Fitting a Nanobody to a FabZ Dehydratase

A phenylalanine sits on a strand of our target with both its ring and its backbone within reach of a binder, beside a helical stretch rich in leucine. The protein is a FabZ family 3-hydroxyacyl-ACP dehydratase from Burkholderiales, and the binder is a 115-residue nanobody. Every structure and binding effect here is a computed estimate that experiments would have to confirm.

The target sequence is MNFDAAHILHVMPQRYPMLLIDRFEALPDPERGLAFKNITLNEPCYQHVQGTPVADEMLAYPLALLLESFGQGVGLLLSQQGFLAQTQEQWAVVFGEFIGVEVKGGAYPGDRLRHEIKLDLVSATMAVASGETRVGERSIVSYRSVKVFRVPHATLVRELSDA

The starting nanobody is QVQLQESGGGLVQPGGSLRLSCAASGSDLNINLAGWYRQPPGKQREWVATILADGSTAYADSVKGRFAISRDNAKNTVYLQMNDLKPEDTAVYYCNAVIGGVMSWGQGTQVTVSS

Co-folded model of the target and the binder:
């Protein structure tokens, strides 16, 4: 199932400025998915970039945000898989360590992050994903293993609502 | 304007340990994301470790199993515990953090691993 922005807002708990996926596309292989993030000059992370000329390295999309964006893509793929639909209560995901992260390049304003995601293992309590992030034909980051665990969604929602 | 200040660097022998701290000031908001980078002598800055919004972590292969990143939201501080230090770990270490979607960098702290 492809997710447009409205559907992503219904599924994802994150909001501005930390909702970092614009679109999700299903693939014929149900264990795979594509998630996308457009990078613009209007991103909050560029708030303090001033002057001309500006060095290219100051415009690189921060790796921490790129990793967070990939993780959100994994969450969307798991949601599509029904990973969170269990027994008596809905479940949310909590990420473990990202293992085997290899940084090969960067992304810049005007680029579109394309997260290519594969679920390598799905069990009752956890999942393992792998993949890569591309900009056009360039692979910029690869992920050997991202572990994902389930937690009761009701506990997570109650804590957010109590704020 | 958020400011980040690293501390905890110094001179240590191979096999030793150091704990770096990165304290944020100038905002009431918590650190969302944080990372550590290092610049070895004569080399480009390289990524070391990241802690994400939900507390999940990622490490460069060169430090996996020896370094641990953590966060204390009550103190608005990010830590890098560095164990089993090697001469190759000698660098200026920089933290960065995302607070309210805005990325800030610290000024750096020197770590030197030498016998």
């Amino acid at each position: 199932m492809n997710f447009d922005a409205a559907h992503i807002l219904h599924v994802m708990p994150q909001r501005y400025p930390m909702l970092l996926i614009d679109r999700f596309e299903a693939l014929p292989d149900p264990e795979r998915g594509l998630a996308f993030k457009n990078i613009t000059l209007n991103e909050p992370c560029y708030q303090h970039v001033q002057g001309t000329p500006v060095a290219d390295e100051m415009l690189a999309y921060p790796l921490a945000l790129l990793l967070e964006s990939f993780g959100q893509g994994v969450g969307l793929l798991l949601s599509q898989q029904g990973f969170l639909a269990q027994t008596q209560e809905q479940w949310a995901v909590v990420f473990g360590e990202f293992i085997g992260v290899e940084v090969k390049g960067g992304a810049y304003p005007g680029d579109r992050l394309r997260h290519e995601i594969k679920l390598d293992l799905v069990s009752a309590t956890m999942a393992v994903a792998s993949g890569e992030t591309r900009v056009g034909e360039r692979s910029i980051v690869s992920y050997r293993s991202v572990k994902v665990f389930r937690v009761p969604h009701a506990t997570l929602v109650r804590e957010l609502s109590d704020a | 304007q958020v400011q980040l200040q690293e501390s905890g660097g110094g001179l240590v022998q191979p096999g030793g340990s150091l704990r770096l701290s990165c304290a944020a000031s100038g905002s009431d908001l918590n650190i969302n994301l944080a990372g550590w980078y290092r610049q070895p002598p004569g080399k480009q800055r390289e990524w070391v470790a990241t802690i994400l919004a939900d507390g999940s972590t990622a490490y460069a292969d060169s430090v996996k199993g020896r370094f641990a990143i953590s966060r204390d939201n009550a103190k608005n501080t990010v830590y890098l515990q560095m164990n089993d230090l090697k001469p190759e770990d000698t660098a200026v270490y920089y933290c960065n953090a995302v607070i309210g979607g805005v990325m800030s960098w610290g000024q750096g702290t020197q770590v030197t691993v030498s016998s």

Numbering runs sequentially along each chain, with no antibody scheme. Mutations are always in the nanobody, and each variant is compared with its parent, the best design so far.

1. N32Y and L52F enlarge CDR1's Asn32, which rests on the target's Met18, and CDR2's Leu52, which lies against the target's Leu67 and Phe98. Do variant and parent bind about equally? No, predicted binding is far worse, and the parent stays. No reliable pose emerges, so either new ring could be responsible.

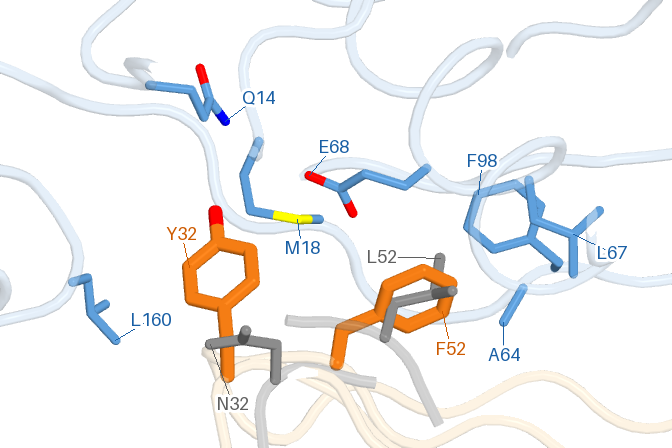
N32Y and L52F near the target's Met18, Leu67 and Phe98, with old side chains gray, new ones orange and target residues blue. The close-ups each come from a single predicted structure, whose polar contacts are dashed; some don't hold up in repeat predictions, and the text doesn't count them.

2. Can I order L52F alone, replacing the leucine that meets the target's Leu67 and Phe98, without worrying about losing binding? No, predicted binding drops sharply, again without a dependable pose. This mutation is damaging by itself, perhaps because a flat, rigid ring fits poorly where a branched leucine nestles between helix and strand.

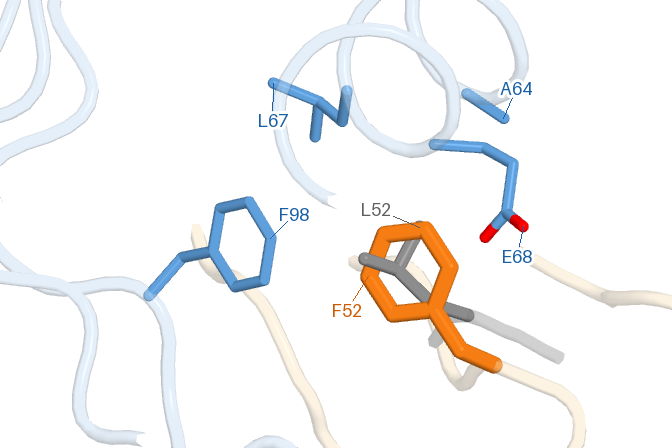
L52F with the target's Ala64, Leu67, Glu68 and Phe98.

3. T50Y and Y59K alter CDR2, where Thr50 touches the target's Ala64 and Leu67, and Tyr59 its Glu97. G101F replaces a CDR3 glycine that shares a backbone hydrogen bond with the target's Cys45. Which way does affinity shift? Steeply downward, the prediction says. The complex is too uncertain to read, and although two small residues become bulky, no single mutation can be blamed.

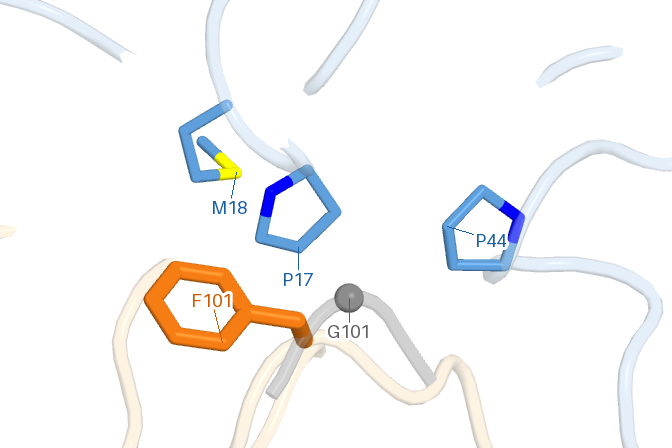
G101F near the target's Pro17, Met18 and Pro44.

4. L33P shortens a CDR1 leucine that touches the target's Met18, Ala64, Leu65 and Glu68. Does it improve, impair or maintain binding? It likely improves it, and this variant becomes the parent. Pro33 keeps only Ala64, while the nanobody's Asp54 and Ala58 ease away from the target's Phe95 and Phe98, respectively. The contacts do not explain the gain, though proline may steady the loop.

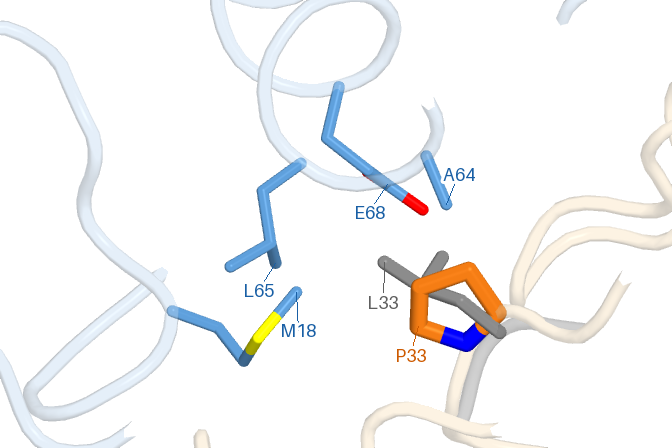
L33P beside the target's Met18, Ala64, Leu65 and Glu68.

5. L52F, D54W and Y59H all fall in CDR2. Leu52 now touches the target's Leu67, Glu68 and Phe98, Asp54 hydrogen-bonds to the backbone of its Phe95, and Tyr59 leans on its Glu97. Is it true that binding changes very little? No, modelled binding deteriorates badly. Phe52 misses Glu68, Trp54 loses the hydrogen bond, His59 only grazes the target's Val101, and the nanobody's Thr50 lets go of Leu67. L52F is a suspect given variant 2, but the others may contribute.

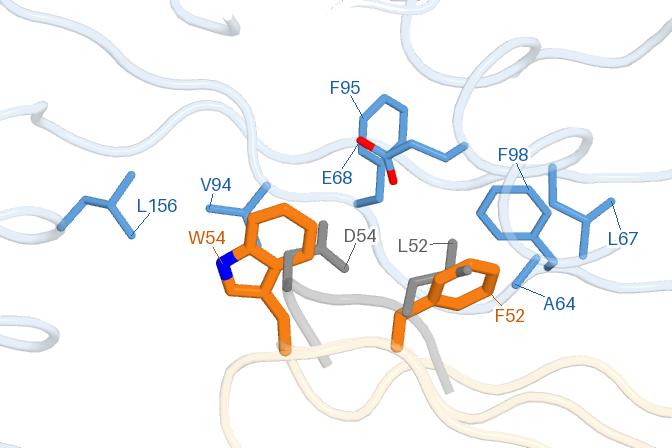
L52F and D54W among the target's Leu67, Glu68, Val94, Phe95, Phe98 and Leu156.

6. N30G changes a CDR1 residue with no lasting target contact. With it come A53P, where Ala53's backbone hydrogen-bonds to the target's Glu68, and S56A, where Ser56 touches the target's Phe95 and Gly96. Are variant and parent evenly matched? No, the variant is predicted to bind better, and all three mutations carry forward. Gly30 stays clear, Pro53 trades the hydrogen bond for packing against Glu68, and Ala56 meets Phe95 and Phe98. A stiffer loop and a methyl group among aromatic rings could both help, but neither is isolated.

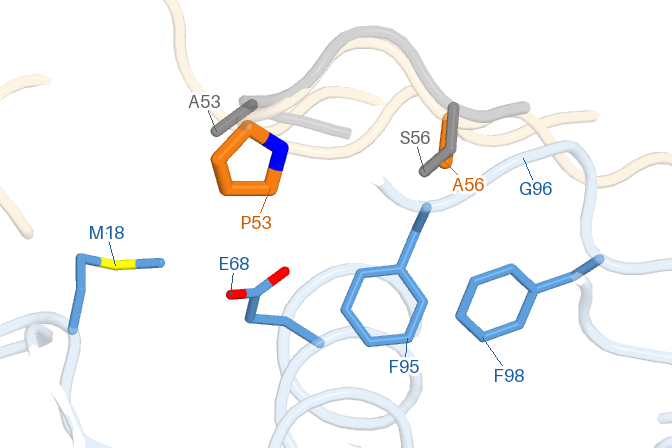
S56A and A53P with the target's Glu68, Phe95, Gly96 and Phe98.

7. P53L replaces the proline against the target's Glu68, and A58D an alanine that brushes its Leu67, Phe98 and Val101. Can I order this pair without risking binding? No, binding is expected to fall a long way, so the parent stays. With no trustworthy pose, I can only infer that a charge among greasy side chains, a looser loop, or both are costly.

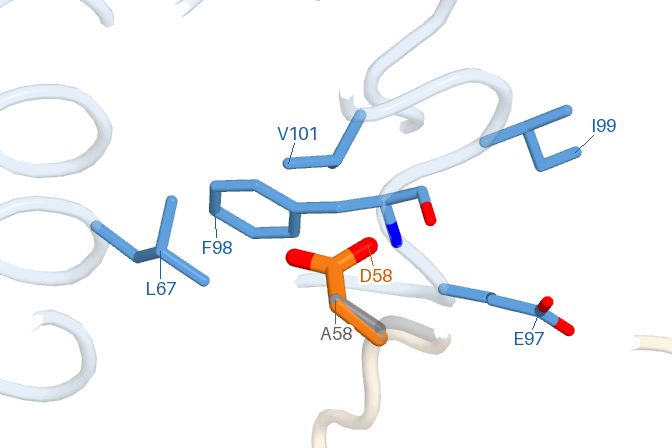
A58D laid onto the earlier design's pose, near the target's Leu67, Phe98 and Val101.

8. I31T changes a CDR1 residue without a steady target contact, while D54G removes the aspartate that touches the target's Phe95 and hydrogen-bonds to its backbone. Which direction does affinity take? Upward, by prediction, making this the new parent. Thr31 skims the target's Leu160, Gly54 has no regular partner, and the nanobody's Pro33 shifts from the target's Ala64 and Leu65 to Met18. Glycine may ease the CDR2 turn or spare the cost of burying a charge, though this pair cannot separate the two mutations.

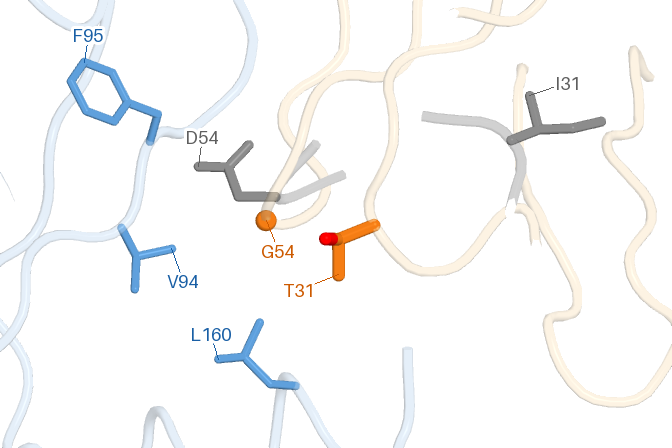
D54G and I31T with the target's Val94, Phe95 and Leu160.

9. G101P replaces the CDR3 glycine whose backbone bonds to the target's Cys45. Is binding improved, impaired or maintained? It is likely impaired, and severely. Pro101 makes only glancing contact with Cys45, the hydrogen bond is gone, and neighboring Val102 leaves the target's Gln47. Proline has no amide hydrogen and restricts backbone angles, either of which could undo the pairing.

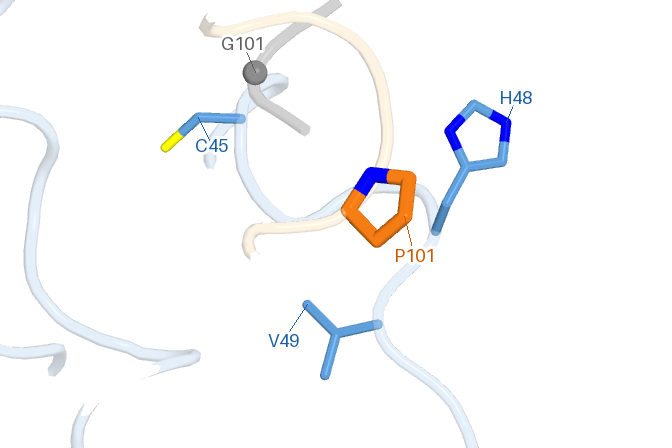
G101P near the target's Cys45, His48 and Val49, with the old binder laid onto the new pose.

10. P33V, A56D and V102M touch every CDR. Pro33 rests on the target's Met18, Ala56 on its Phe95 and Phe98, and Val102 on its Gln47. Is it true that these make little difference? No, computed binding is much poorer, and no convincing pose forms. Aspartate beside two aromatic rings is a plausible culprit, but the mutations are not separated.

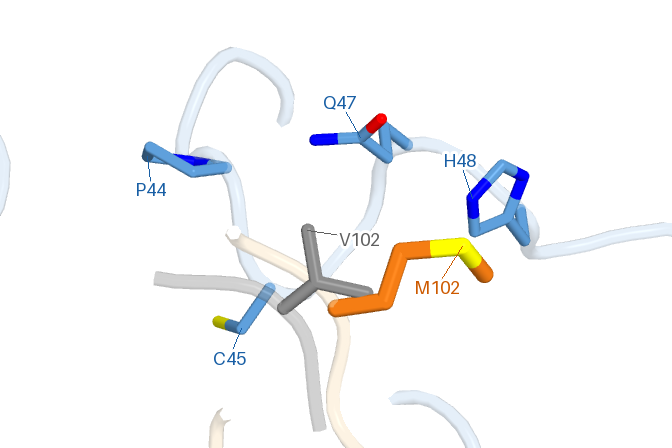
V102M laid onto the earlier design's pose, near the target's Pro44, Cys45, Gln47 and His48.

11. I99F enlarges a CDR3 isoleucine that has no consistent contact with the target. Does the variant bind about as well as its parent? No, it is predicted to bind far worse. Phe99 makes no steady contact either, so the interface offers no explanation. The isoleucine may help hold CDR3 in shape.

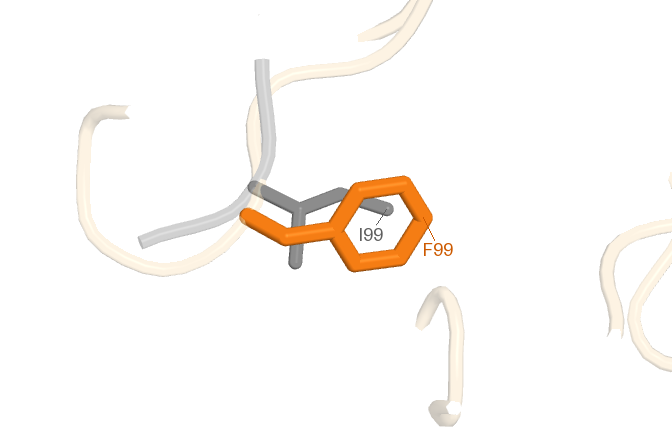
I99F, with no target residue close enough to be drawn.

12. T31I and P53A restore starting residues where Thr31 skims the target's Leu160 and Pro53 presses on its Glu68. A58S adds a hydroxyl to the alanine that brushes the target's Leu67, Phe98 and Val101. Can I order this without fear of losing binding? No, binding likely drops. Ile31 loses touch with Leu160, Ala53 regains the backbone hydrogen bond to Glu68, and Ser58 keeps the same light contacts. Lost rigidity or added polarity might outweigh the recovered bond.

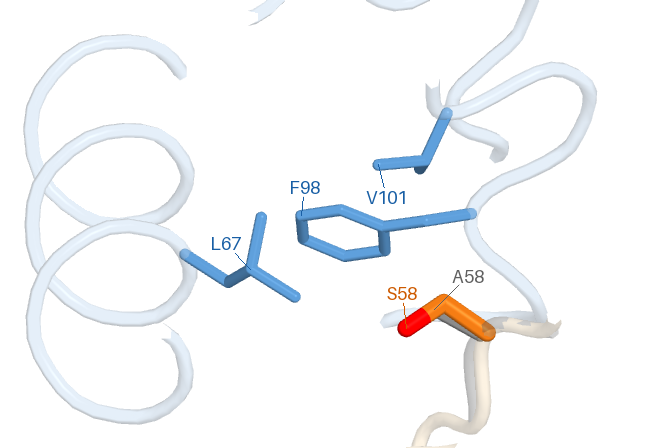
A58S beside the target's Leu67, Phe98 and Val101.

13. T31I alone removes the threonine that skims the target's Leu160. Which way does affinity move? Neither way, as predicted binding is about the same, and the parent keeps Thr31. Ile31 finds no steady partner, while Pro33 returns from the target's Met18 to Ala64 and Leu65. This points to D54G as the useful mutation in variant 8, and to P53A, A58S or both as the trouble in variant 12.

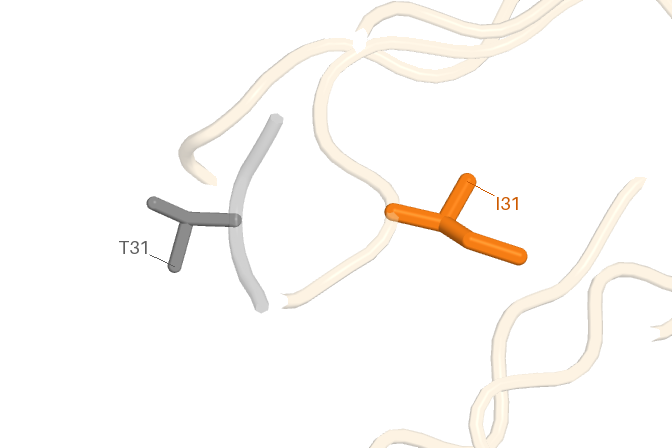
T31I with the old binder laid onto the new pose and no target residue close enough to be drawn.

14. A56T enlarges the CDR2 alanine against the target's Phe95 and Phe98. Will it help, hurt or preserve binding? It likely hurts, so Ala56 stays. Thr56 keeps both rings as neighbors and even adds a hydrogen bond to Phe95's backbone. That bond may not repay the cost of fitting a branched, polar side chain here, which agrees with alanine being favored in the variants involving serine and aspartate.

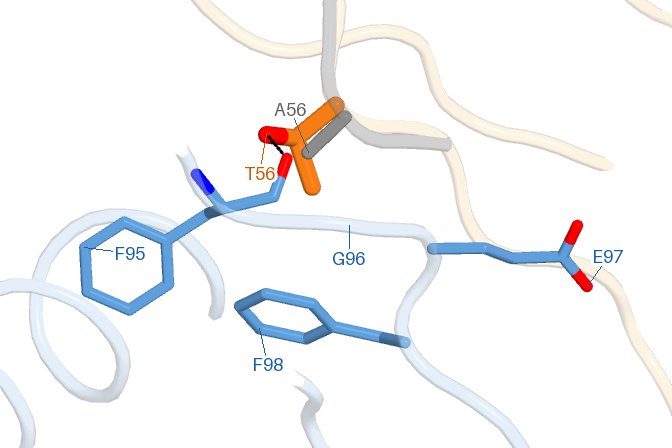
A56T with the target's Phe95, Gly96, Glu97 and Phe98.

15. T50W puts the largest side chain where Thr50 touches the target's Ala64 and Leu67. Is it true that binding hardly changes? No, the modelled loss is large. Trp50 reaches the target's Leu63 and keeps Ala64 but gives up Leu67. There may be too little room against the helix for a ring, which would also fit the tyrosine in variant 3.

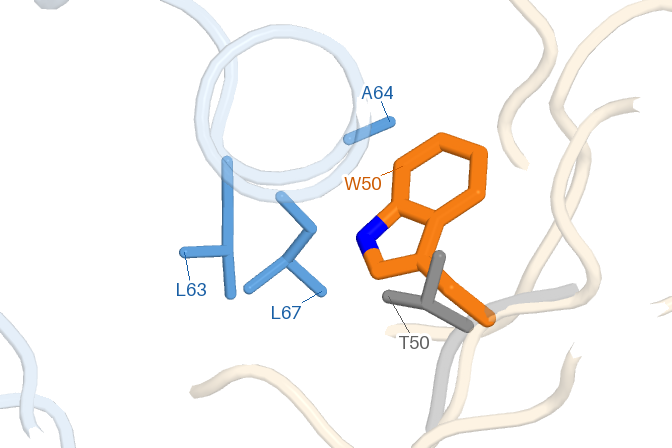
T50W against the target's Leu63, Ala64 and Leu67.

16. G100R and V102R put two arginines in CDR3, where Gly100 grazes the target's Pro17 and Pro44, and Val102 rests on its Gln47. Do variant and parent bind about equally? No, the variant is predicted to bind worse. Arg100 still only grazes the prolines, while Arg102 keeps Gln47 and adds packing and a hydrogen bond with the target's His48. Losing glycine's flexibility or crowding two positive charges together may cost more than that bond returns.

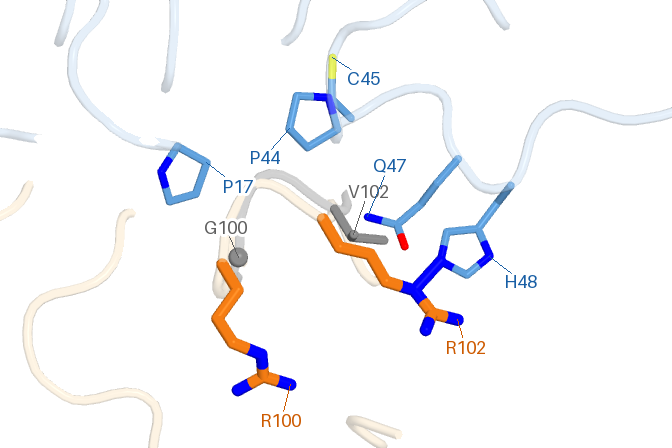
V102R and G100R near the target's Pro17, Pro44, Cys45, Gln47 and His48.

The best design overall is variant 8, carrying N30G, I31T, L33P, A53P, D54G and S56A. It is predicted to bind far better than the start, with a confidently modelled interface.

Its sequence is QVQLQESGGGLVQPGGSLRLSCAASGSDLGTNPAGWYRQPPGKQREWVATILPGGATAYADSVKGRFAISRDNAKNTVYLQMNDLKPEDTAVYYCNAVIGGVMSWGQGTQVTVSS

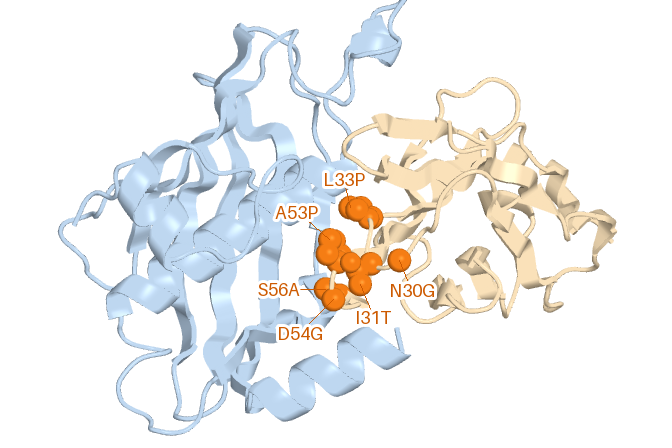
The final complex, with the target pale blue, the nanobody pale orange and the side chains that differ from the start as orange spheres.

For this target, the predictions favor compact side chains backed by backbone pairing. In CDR2, they favor Thr50 against the target's Ala64 and Leu67, Leu52 between that helix and Phe98, and Ala56 against Phe95 and Phe98. Proline at 53, glycine at 54 and alanine at 58 accompany them, although the evidence for 53 and 58 comes from combined mutations. In CDR1, proline is preferred to leucine at 33, while 31 accepts threonine or isoleucine.

Backbone hydrogen bonds join the nanobody's Thr57 to the target's Phe98, and its Gly101 to the target's Cys45. Around them, the nanobody's Trp47 covers the target's Leu63, Val101 and Val103, its Tyr59 packs against Glu97, and its Lys64 forms a salt bridge with that same glutamate. CDR3's Val98, Val102 and Met103 meet the target's Leu65, Gln47 and Pro62, respectively. Most of these supporting residues are never varied alone, so their roles are inferred from the structure.

The predictions argue against aromatic rings at the nanobody's positions 50, 52 and 99, proline at 101, and paired arginines at 100 and 102. They also discourage polar or charged side chains at 56 and, less certainly, at 58. On this surface, an extra hydrogen bond can come with weaker predicted binding, and a close fit from a small residue appears to count for more.